User: This site mixes exposed hydrophobic side chains and strand backbone with arginines and acidic residues, so a binder has to cover greasy patches while satisfying the charges beside them. The target is the Rho-binding antiterminator from Bacteroidota, and the binder is an antibody Fv.

Target: MKREPYHPISCDFHSELELLAMRGTACEIVYLDEKDQTRTITDQIADLYTRRKEEFLLLRNGLTIRLDRLVSVNGMALKNYC

Starting design: VH: QVQLVQSGAEVKKPGSSVKVSCKASGYDLTDDVIHWVRQAPGQGLEWMGWIHMHSGLTQYNEKFKGRVTITADKSTSTAYMELSSLRSEDTAVYYCARLTDTSAYWGQGTTVTVSS VL: DIQMTQSPSSLSASVGDRVTITCKASQNINDYLAWYQQKPGKAPKSLISSGSSLQSGVPSRFSGSGSGTDFTLTISSLQPEDFATYFCQQDYSQPYTFGQGTKVEIK

Computed backbone of the complex, before any changes:
């Protein structure tokens, strides 16, 4: 499966994710899966991390999402943070 | 392509511990979360916990709290599950699995038999 | 804990039959349900994720439907390799739990 190049998200949106992770409350996450299909999940952010210059979130259920695959979190759309 | 290879079968006495290994190869380095699941003879499956290989973060089924420890060695792409204070009801096949929203890969299973 | 109850516990069917297996959750799990196939002496094989999403490499005769508490796995035309035990699993809330299994046997 080909991986698309990572495009960093805005610093402001990343800061919002950090706050959500610190609060430990479940958030509604809309994202694109590996088949470019939109998925919605409600879960706690267990961690935010960087690997090989790509940024990710890890959910409490064990799912990992590359941050540039996010569409919105708690209704906050990523495109609005450009 | 992801492949998960587990350590061999073990026979243990009650009260002892077992440590099962799960080596990943062909693995996408951005993000393995490895789940551990067991299956007693003739029974269904039971989720034990997971580890995020990169960060070492774990989650455990509270049923096993205090008896299970899941660890990782990133340099060898190997996850470990150690279960202590073994009882006869811990006799089972133990599986590791890499589960994503679009794909899943399971190890071949490791039979652990606990008998006096 | 969320309990997952499968029906039937076993069934007998012939090659070519349409087979349905149900899975009921003790509380709402949205679509956070997976289906697995397991043959004797083998590791489970993932078939369906998120209630209805077919996993890579799984034949299209398998389909999943449902949301909330009631879910169905359907095999549209049973093949010889489909005789196995099938499990559902919820991944909505820890601890993640499995159904007791449905054994599909040759008639």
């Amino acid at each position: 499966m080909k991986r698309e190049p990572y495009h960093p998200i805005s610093c402001d949106f990343h800061s919002e994710l950090e706050l959500l992770a610190m609060r430990g409350t479940a958030c509604e996450i809309v994202y694109l899966d590996e088949k470019d299909q939109t998925r919605t999940i409600t879960d706690q952010i267990a961690d935010l991390y960087t690997r090989r210059k790509e940024e990710f979130l890890l959910l409490r259920n064990g799912l990992t999402i590359r941050l540039d695959r996010l569409v919105s979190v708690n209704g906050m759309a990523l495109k609005n943070y450009c | 392509q992801v492949q998960l290879v587990q350590s061999g079968a073990e026979v243990k006495k009650p009260g002892s511990s077992v440590k099962v290994s799960c080596k990943a190869s062909g693995y996408d380095l951005t993000d393995d979360v490895i789940h551990w699941v067991r299956q007693a003879p003739g029974q269904g499956l039971e989720w034990m916990g997971w580890i995020h290989m990169h960060s070492g973060l774990t989650q455990y089924n509270e049923k096993f709290k205090g008896r299970v420890t899941i660890t990782a060695d990133k340099s060898t792409s190997t996850a470990y599950m150690e279960l202590s204070s073994l009882r006869s009801e811990d006799t089972a096949v133990y599986y590791c699995a890499r589960l994503t929203d679009t794909s899943a890969y399971w190890g071949q299973g490791t039979t652990v038999t606990v008998s006096s | 804990d969320i309990q997952m109850t499968q029906s039937p516990s076993s069934l007998s069917a012939s090659v070519g039959d349409r087979v349905t297996i149900t899975c009921k959750a003790s509380q709402n799990i949205n679509d956070y349900l997976a289906w697995y196939q397991q043959k004797p002496g083998k590791a489970p094989k993932s078939l369906i994720s998120s209630g209805s999403s077919l996993q890579s490499g799984v034949p299209s005769r398998f389909s999943g439907s449902g949301s909330g508490t009631d879910f169905t796995l359907t095999i549209s035309s049973l093949q010889p390799e489909d005789f196995a035990t099938y499990f559902c699993q919820q991944d909505y809330s820890q601890p993640y739990t499995f159904g007791q299994g449905t054994k599909v046997e040759i008639k």

How do the two meet?

Expert: All structures and binding effects here are computed, not measured. Numbering is sequential along each chain; binder residues carry VH or VL, and unprefixed residues are the target's.

VH W50 lies against L58 and the R60 to G62 turn, hydrogen bonding to the R60 backbone. VH H52 and VH H54 meet Y49, while VL Y32 rests on I41. Each round starts from the parent, the best design so far.

User: What does VH T30I/L57V do in the first round?

Expert: VH T30 grazes R51, and VH L57 sits on A46. Predicted binding is essentially unchanged, so the parent stays. The isoleucine leans on R51 and the valine shifts to L58, with no evident net benefit.

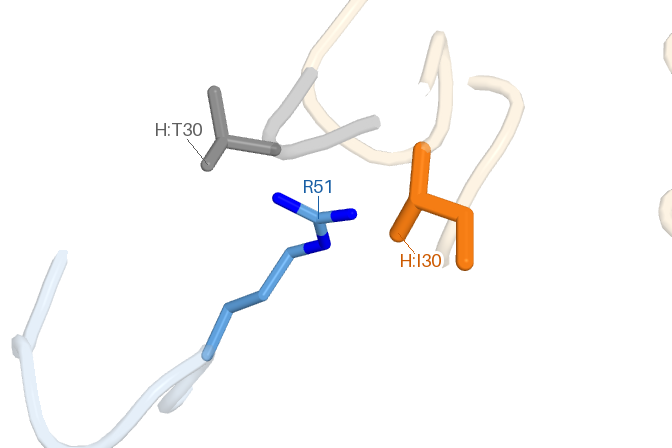
VH T30I beside target R51, with the old binder laid onto the new pose (old side chain gray, new orange, target residues blue). In every panel, a dashed line is a polar contact in that particular model; the text follows the consensus of the predictions, so the two can differ.

User: And VH L29V/V33D with VL D91P?

Expert: VH L29 has no steady contact, VH V33 rests on G62, and VL D91 brushes N61. The variant ranks lower and is dropped. It has no reliable pose; a charge against G62 or a proline constraining CDR-L3 could be responsible.

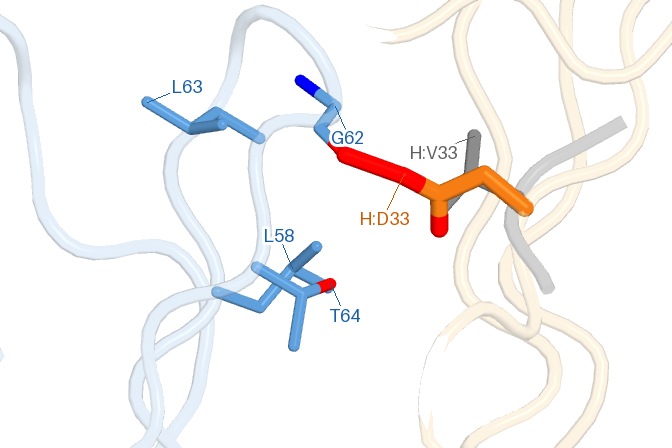
VH V33D near target L58, G62, L63 and T64.

User: What about VH D28T/H54N with VL Y96D?

Expert: VH D28 makes no lasting contact, VH H54 lies against Y49 and R51, and VL Y96 touches N61. Predicted affinity increases, making this the parent. The new side chains hardly engage the target, but VH D101 and VL D31 gain salt bridges to R39. The benefit may therefore be indirect, and no single substitution can claim it.

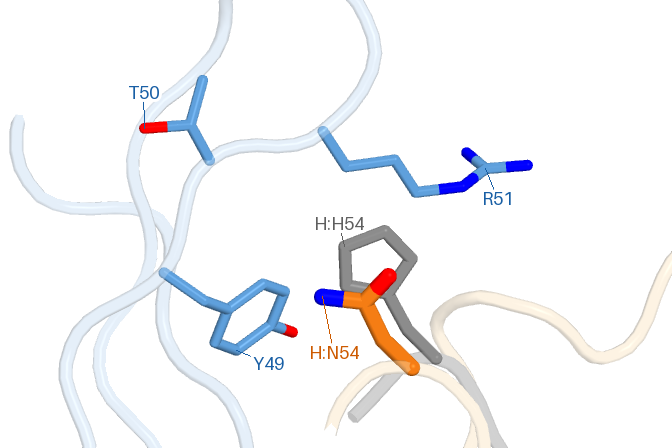
VH H54N with target Y49, T50 and R51.

User: How does VH V33K with VL S50D fare?

Expert: VH V33 covers G62, and VL S50 hydrogen bonds to R39. The pair is predicted to be severely damaging and is discarded. No dependable pose emerges. Both charges tried at VH 33 accompany losses, suggesting a snug nonpolar spot, though neither is tested alone.

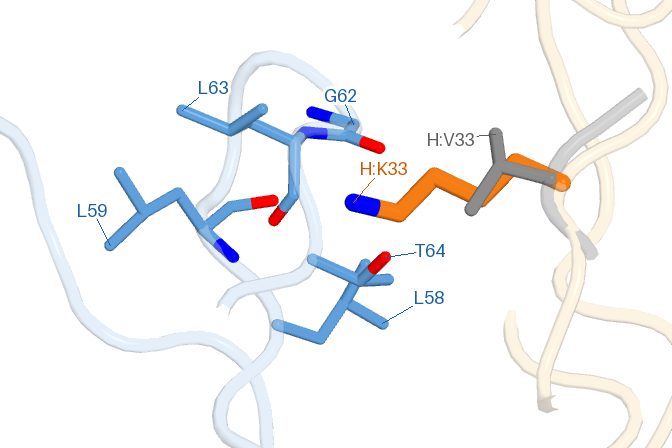
VH V33K laid onto the earlier design's pose, near target L58, G62 and L63.

User: What happens with VH N54F/S55T?

Expert: In CDR-H2, VH N54 only skims Y49 and T50, and VH S55 skims D47. This variant is expected to be a stronger binder and becomes the parent. The phenylalanine settles against Y49 and R51, the threonine meets Y49, and VH L57 now reaches L58. An aromatic ring suits the flat faces of tyrosine and arginine, and threonine adds a methyl group, so fuller packing probably explains the pair's gain.

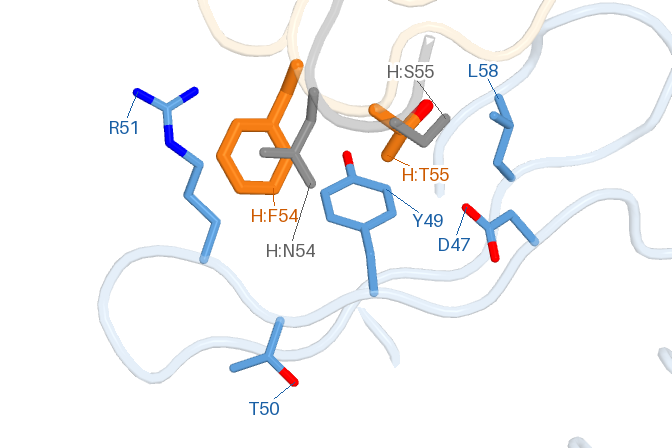
VH N54F/S55T among target D47, Y49, R51 and L58.

User: And VH T30S/L57S with VL Y32R?

Expert: VH T30 brushes R51 and R52, and VH L57 covers A46 and L58. VL Y32 hydrogen bonds to Y31 and lies along R39, T40 and I41. The set is predicted to be tolerated, without displacing the parent. VH S57 bonds to D47, while VL R32 keeps the Y31 bond and I41 contact. These may offset the lost salt bridge between VH D101 and R39.

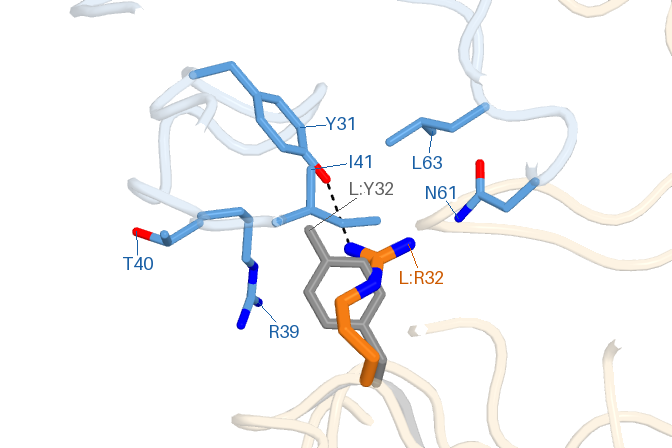
VL Y32R with target Y31, R39, T40 and I41.

User: What comes of VL D31E/Y92S?

Expert: VL D31 forms a salt bridge with R39, and VL Y92 rests on I41. Predicted binding is weaker, so neither is kept. The glutamate finds no steady partner and the serine scarcely reaches the target. VH D101 also loses R39, and VL Y32 its bond to Y31. Keeping the charge seems insufficient when the side chain's length changes, although the missing ring may contribute.

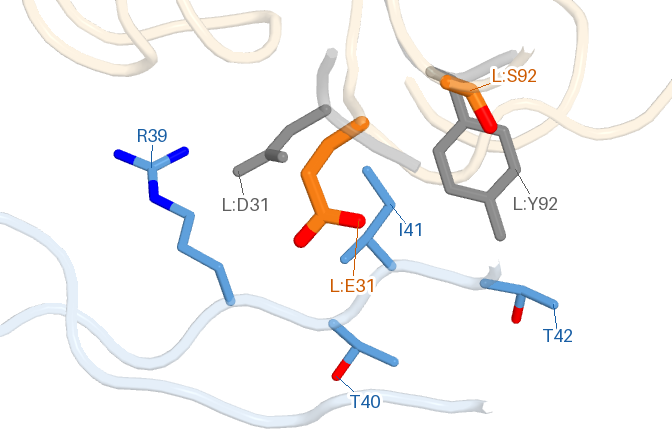
VL D31E/Y92S beside target R39, T40, I41 and T42.

User: How about VH T100V with VL Q94V?

Expert: VH T100 has no stable target contact; VL Q94 lies against R60 and bonds to its backbone. The combination is predicted to be advantageous and is carried forward. VL V94 gives up that bond but nestles against R60 and N61, and the VL Y92 backbone gains a bond to N61, while VH D101 loses one to Y31. CDR-L3 may fit the turn better, though VH V100, still without a target contact, could help by shaping CDR-H3.

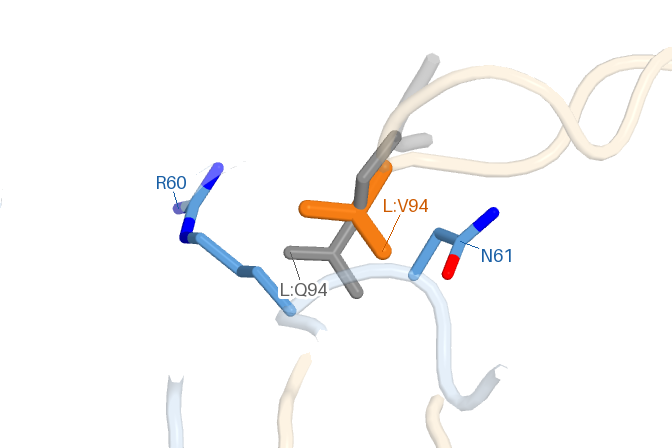
VL Q94V next to target R60 and N61.

User: What does VH L57G with VL D91Y/Y92E do?

Expert: VH L57 touches A46 and L58. VL D91 and VL Y92 bond to N61 through their backbones, and the tyrosine also contacts I41 and bonds to the T42 backbone. The variant ranks about level, and the parent stands. Those side-chain contacts vanish, but both bonds to N61 survive, suggesting that the backbone does much of the work here.

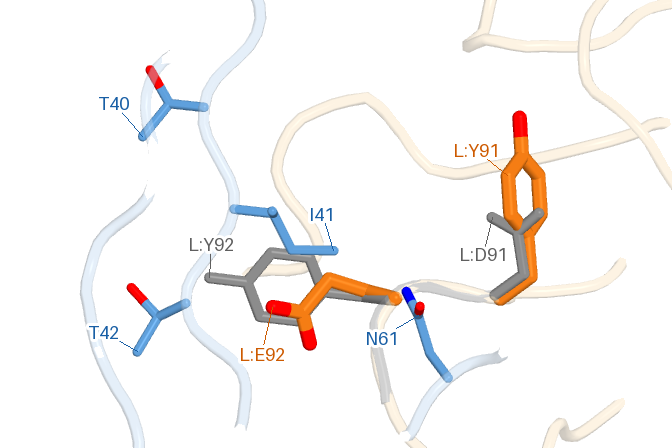
VL D91Y/Y92E with target I41, T42 and N61.

User: And VH L29I/T30I?

Expert: VH L29 lacks a steady contact, whereas VH T30 now touches R51 and bonds to it through side chain and backbone. Predicted affinity holds steady, and the parent is retained. VH I29 stays uninvolved, and VH I30 keeps only the packing. Those hydrogen bonds may be worth little more than bonds to water.

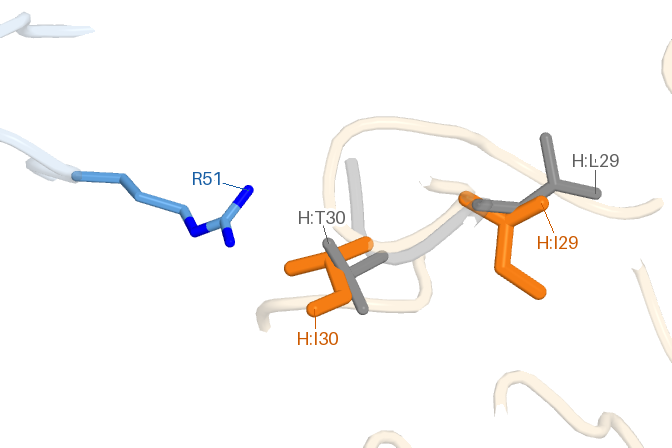
VH L29I/T30I near target R51.

User: What about VL D31E/Y92D?

Expert: VL D31 pairs with R39, and VL Y92 engages I41, T42 and N61. Predicted affinity decreases sharply, and the pair is set aside. The variant cannot be placed with confidence. Since an acid at VL 92 is tolerated in another combination, suspicion falls on VL D31E, without proof.

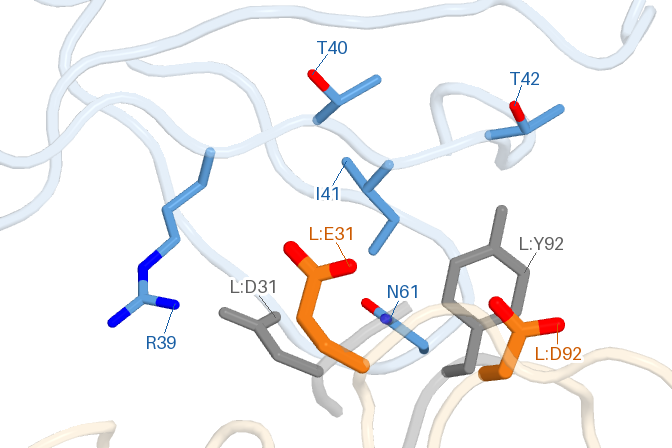
VL D31E/Y92D near target R39, I41, T42 and N61.

User: How does VL Y32D/Y92V compare?

Expert: Both tyrosines touch I41; VL Y32 also lines R39 and T40 and bonds to Y31, while VL Y92 bonds to T42 and N61. The variant ranks far lower than the parent, which stays. The aspartate gains a salt bridge to R39, but the valine makes only glancing contacts and VH Q59 loses its bond to R60. An extra ion pair apparently cannot repay uncovering I41 and losing the Y31 bond.

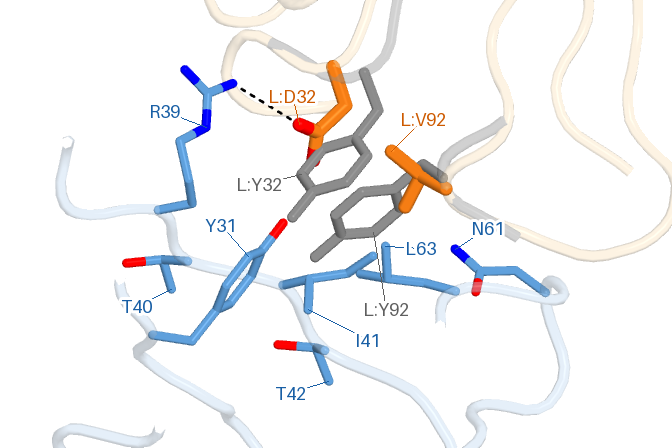
VL Y32D/Y92V with target Y31, R39, I41 and N61.

User: Next, VH F54Y/L57I with VL Y32L?

Expert: VH F54 lies on Y49 and R51, VH L57 on A46 and L58, and VL Y32 spans R39 to I41 while bonding to Y31. This is expected to be a much weaker binder and is not adopted. VH Y54 keeps the same partners, and VH I57 meets D47 and L58. VL L32 retains only I41, and VL Y92 loses its T42 bond. The leucine, lacking a polar tip, is the likeliest cause.

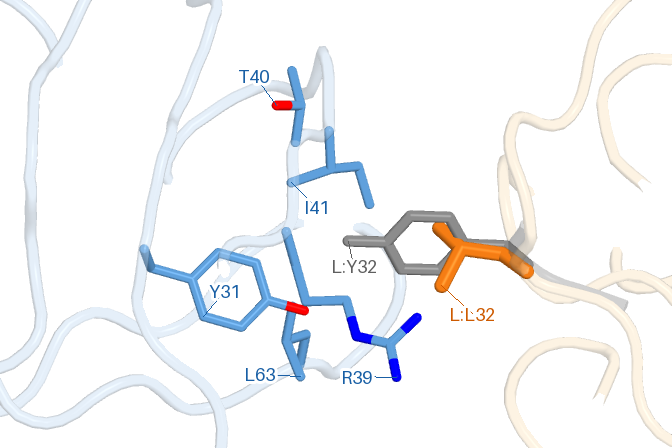
VL Y32L beside target Y31, R39, T40 and I41.

User: What of VH D31W with VL D31H/Y92F?

Expert: VH D31 forms a salt bridge with R51, as VL D31 does with R39, and VL Y92 contacts I41, T42 and N61. Predicted binding is far weaker, so the parent remains. There is no trustworthy pose to inspect, but removing acids that face both arginines is a plausible cost. Phenylalanine also lacks the hydroxyl for bonding to T42.

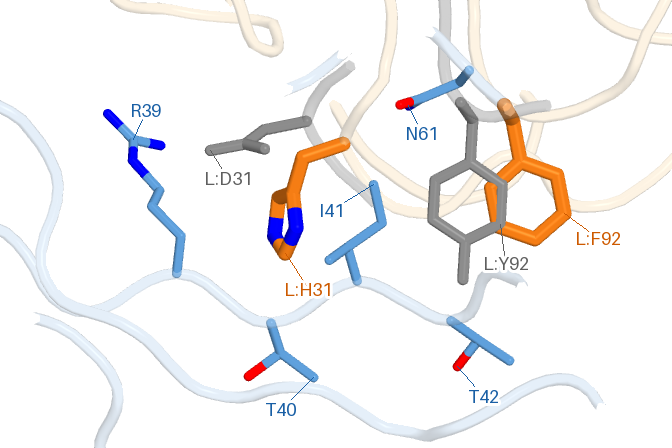
VL D31H/Y92F near target R39, I41, T42 and N61.

User: And VH H52I/F54Y/T102H?

Expert: VH H52 hydrogen bonds to Y49 and presses against it and L58. VH F54 meets Y49 and R51, and VH T102 grazes E34. The set is predicted to be highly damaging and is left behind. Its binding geometry is uncertain. Isoleucine cannot supply histidine's hydrogen bond, which may matter, but the other substitutions cannot be cleared.

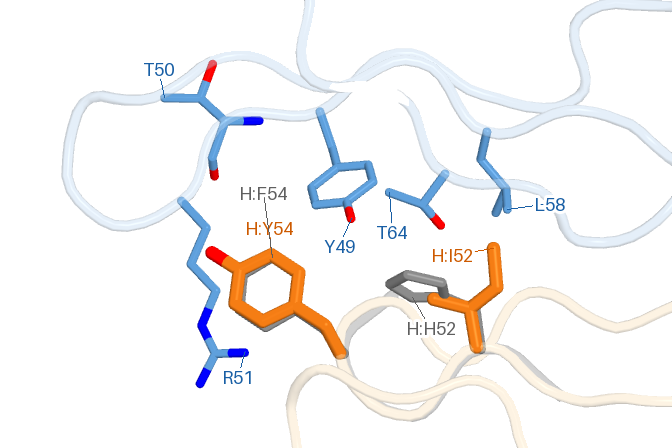
VH H52I/F54Y laid onto the earlier design's pose, with target Y49, R51 and L58.

User: What follows from VH D101E with VL Y32L/S53W?

Expert: VH D101 pairs with R39 while close to the like-charged E34. VL Y32 bonds to Y31 and covers R39 to I41, and VL S53 brushes K35. Predicted affinity decreases greatly, and none is kept. The glutamate trades the salt bridge for a bond to Y31 and approaches acidic D33, while the tryptophan rests on K35. VL L32 again holds only I41, and VL Y92 again loses its T42 bond. That repetition points toward the leucine, perhaps compounded by the lost salt bridge.

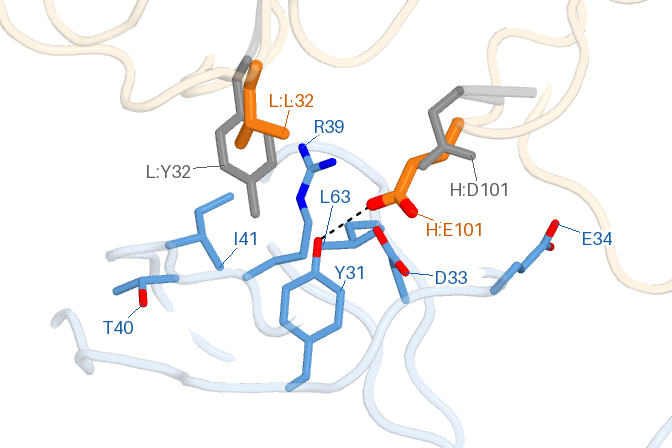
VL Y32L and VH D101E among target Y31, D33, E34, R39 and I41.

User: How about VH L57V/T102A?

Expert: VH L57 sits over A46 and L58, and VH T102 just reaches E34. Predicted binding is much the same, leaving the parent in place. The valine touches D47 and L58, the alanine has no steady partner, and VH T30 loses its backbone bond to R51. Both substituted positions appear permissive.

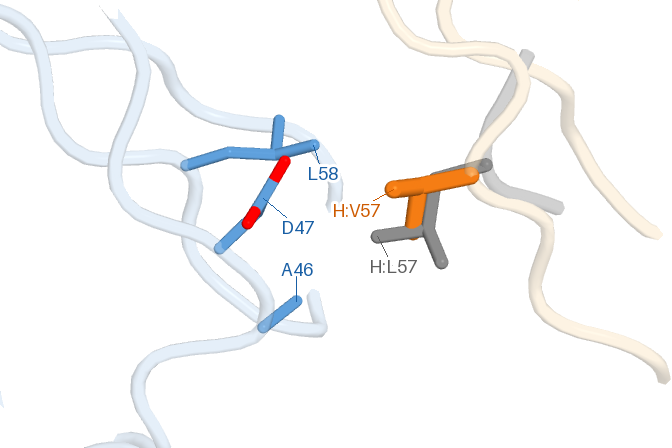
VH L57V with target A46, D47 and L58.

User: And VH H52L/L57V?

Expert: VH H52 bonds to Y49 and contacts both it and L58, while VH L57 touches A46 and L58. This variant ranks much lower and is dropped. It yields no convincing pose. Because VH L57V is tolerated in two other rounds, VH H52L is the probable cause. As with isoleucine, hydrophobic bulk seems a poor replacement for a flat ring that can hydrogen bond.

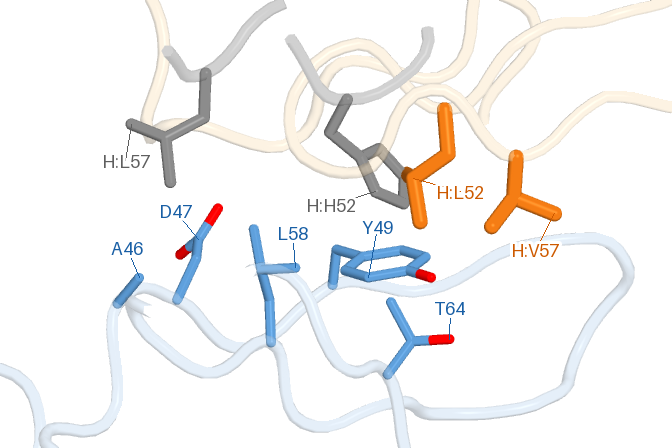
VH H52L/L57V near target A46, D47, Y49 and L58.

User: Which design is best overall?

Expert: The parent from round eight, which carries VH D28T/H54F/S55T/T100V and VL Q94V/Y96D. It ranks far higher than the start, and its interface is predicted with confidence.

Final design: VH: QVQLVQSGAEVKKPGSSVKVSCKASGYTLTDDVIHWVRQAPGQGLEWMGWIHMFTGLTQYNEKFKGRVTITADKSTSTAYMELSSLRSEDTAVYYCARLVDTSAYWGQGTTVTVSS VL: DIQMTQSPSSLSASVGDRVTITCKASQNINDYLAWYQQKPGKAPKSLISSGSSLQSGVPSRFSGSGSGTDFTLTISSLQPEDFATYFCQQDYSVPDTFGQGTKVEIK

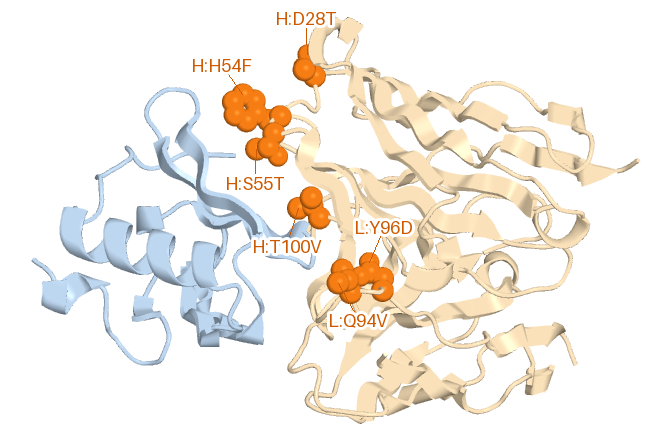
The whole final complex, with the target pale blue, the binder pale orange and side chains that differ from the start as orange spheres.

User: So what does this target want from a binder?

Expert: Around Y49 and L58, the predictions favor a hydrogen-bonding histidine at VH 52, with phenylalanine at VH 54 and threonine at VH 55 for packing. At the R60 to G62 turn, they favor small nonpolar side chains at VH 33 and VL 94, plus CDR-L3 backbone bonds to N61. VH W50 and VH Q59 also hold this turn, though neither is varied.

The favored design meets the arginines with aspartates: VH D31 for R51, and VL D31 and VH D101 for R39. VL 32 appears to need a side chain that both covers I41 and bonds to Y31, as tyrosine and arginine do. VH 30 and VH 57 leave room for variation, while VL Y92 is replaced without predicted cost only when VL D31 and VL Y32 remain.

The predictions argue against charge at VH 33, aliphatic residues at VH 52, leucine or aspartate at VL 32, and replacing the arginine-facing aspartates, even with glutamate. Since every round combines substitutions, each of these preferences remains an inference.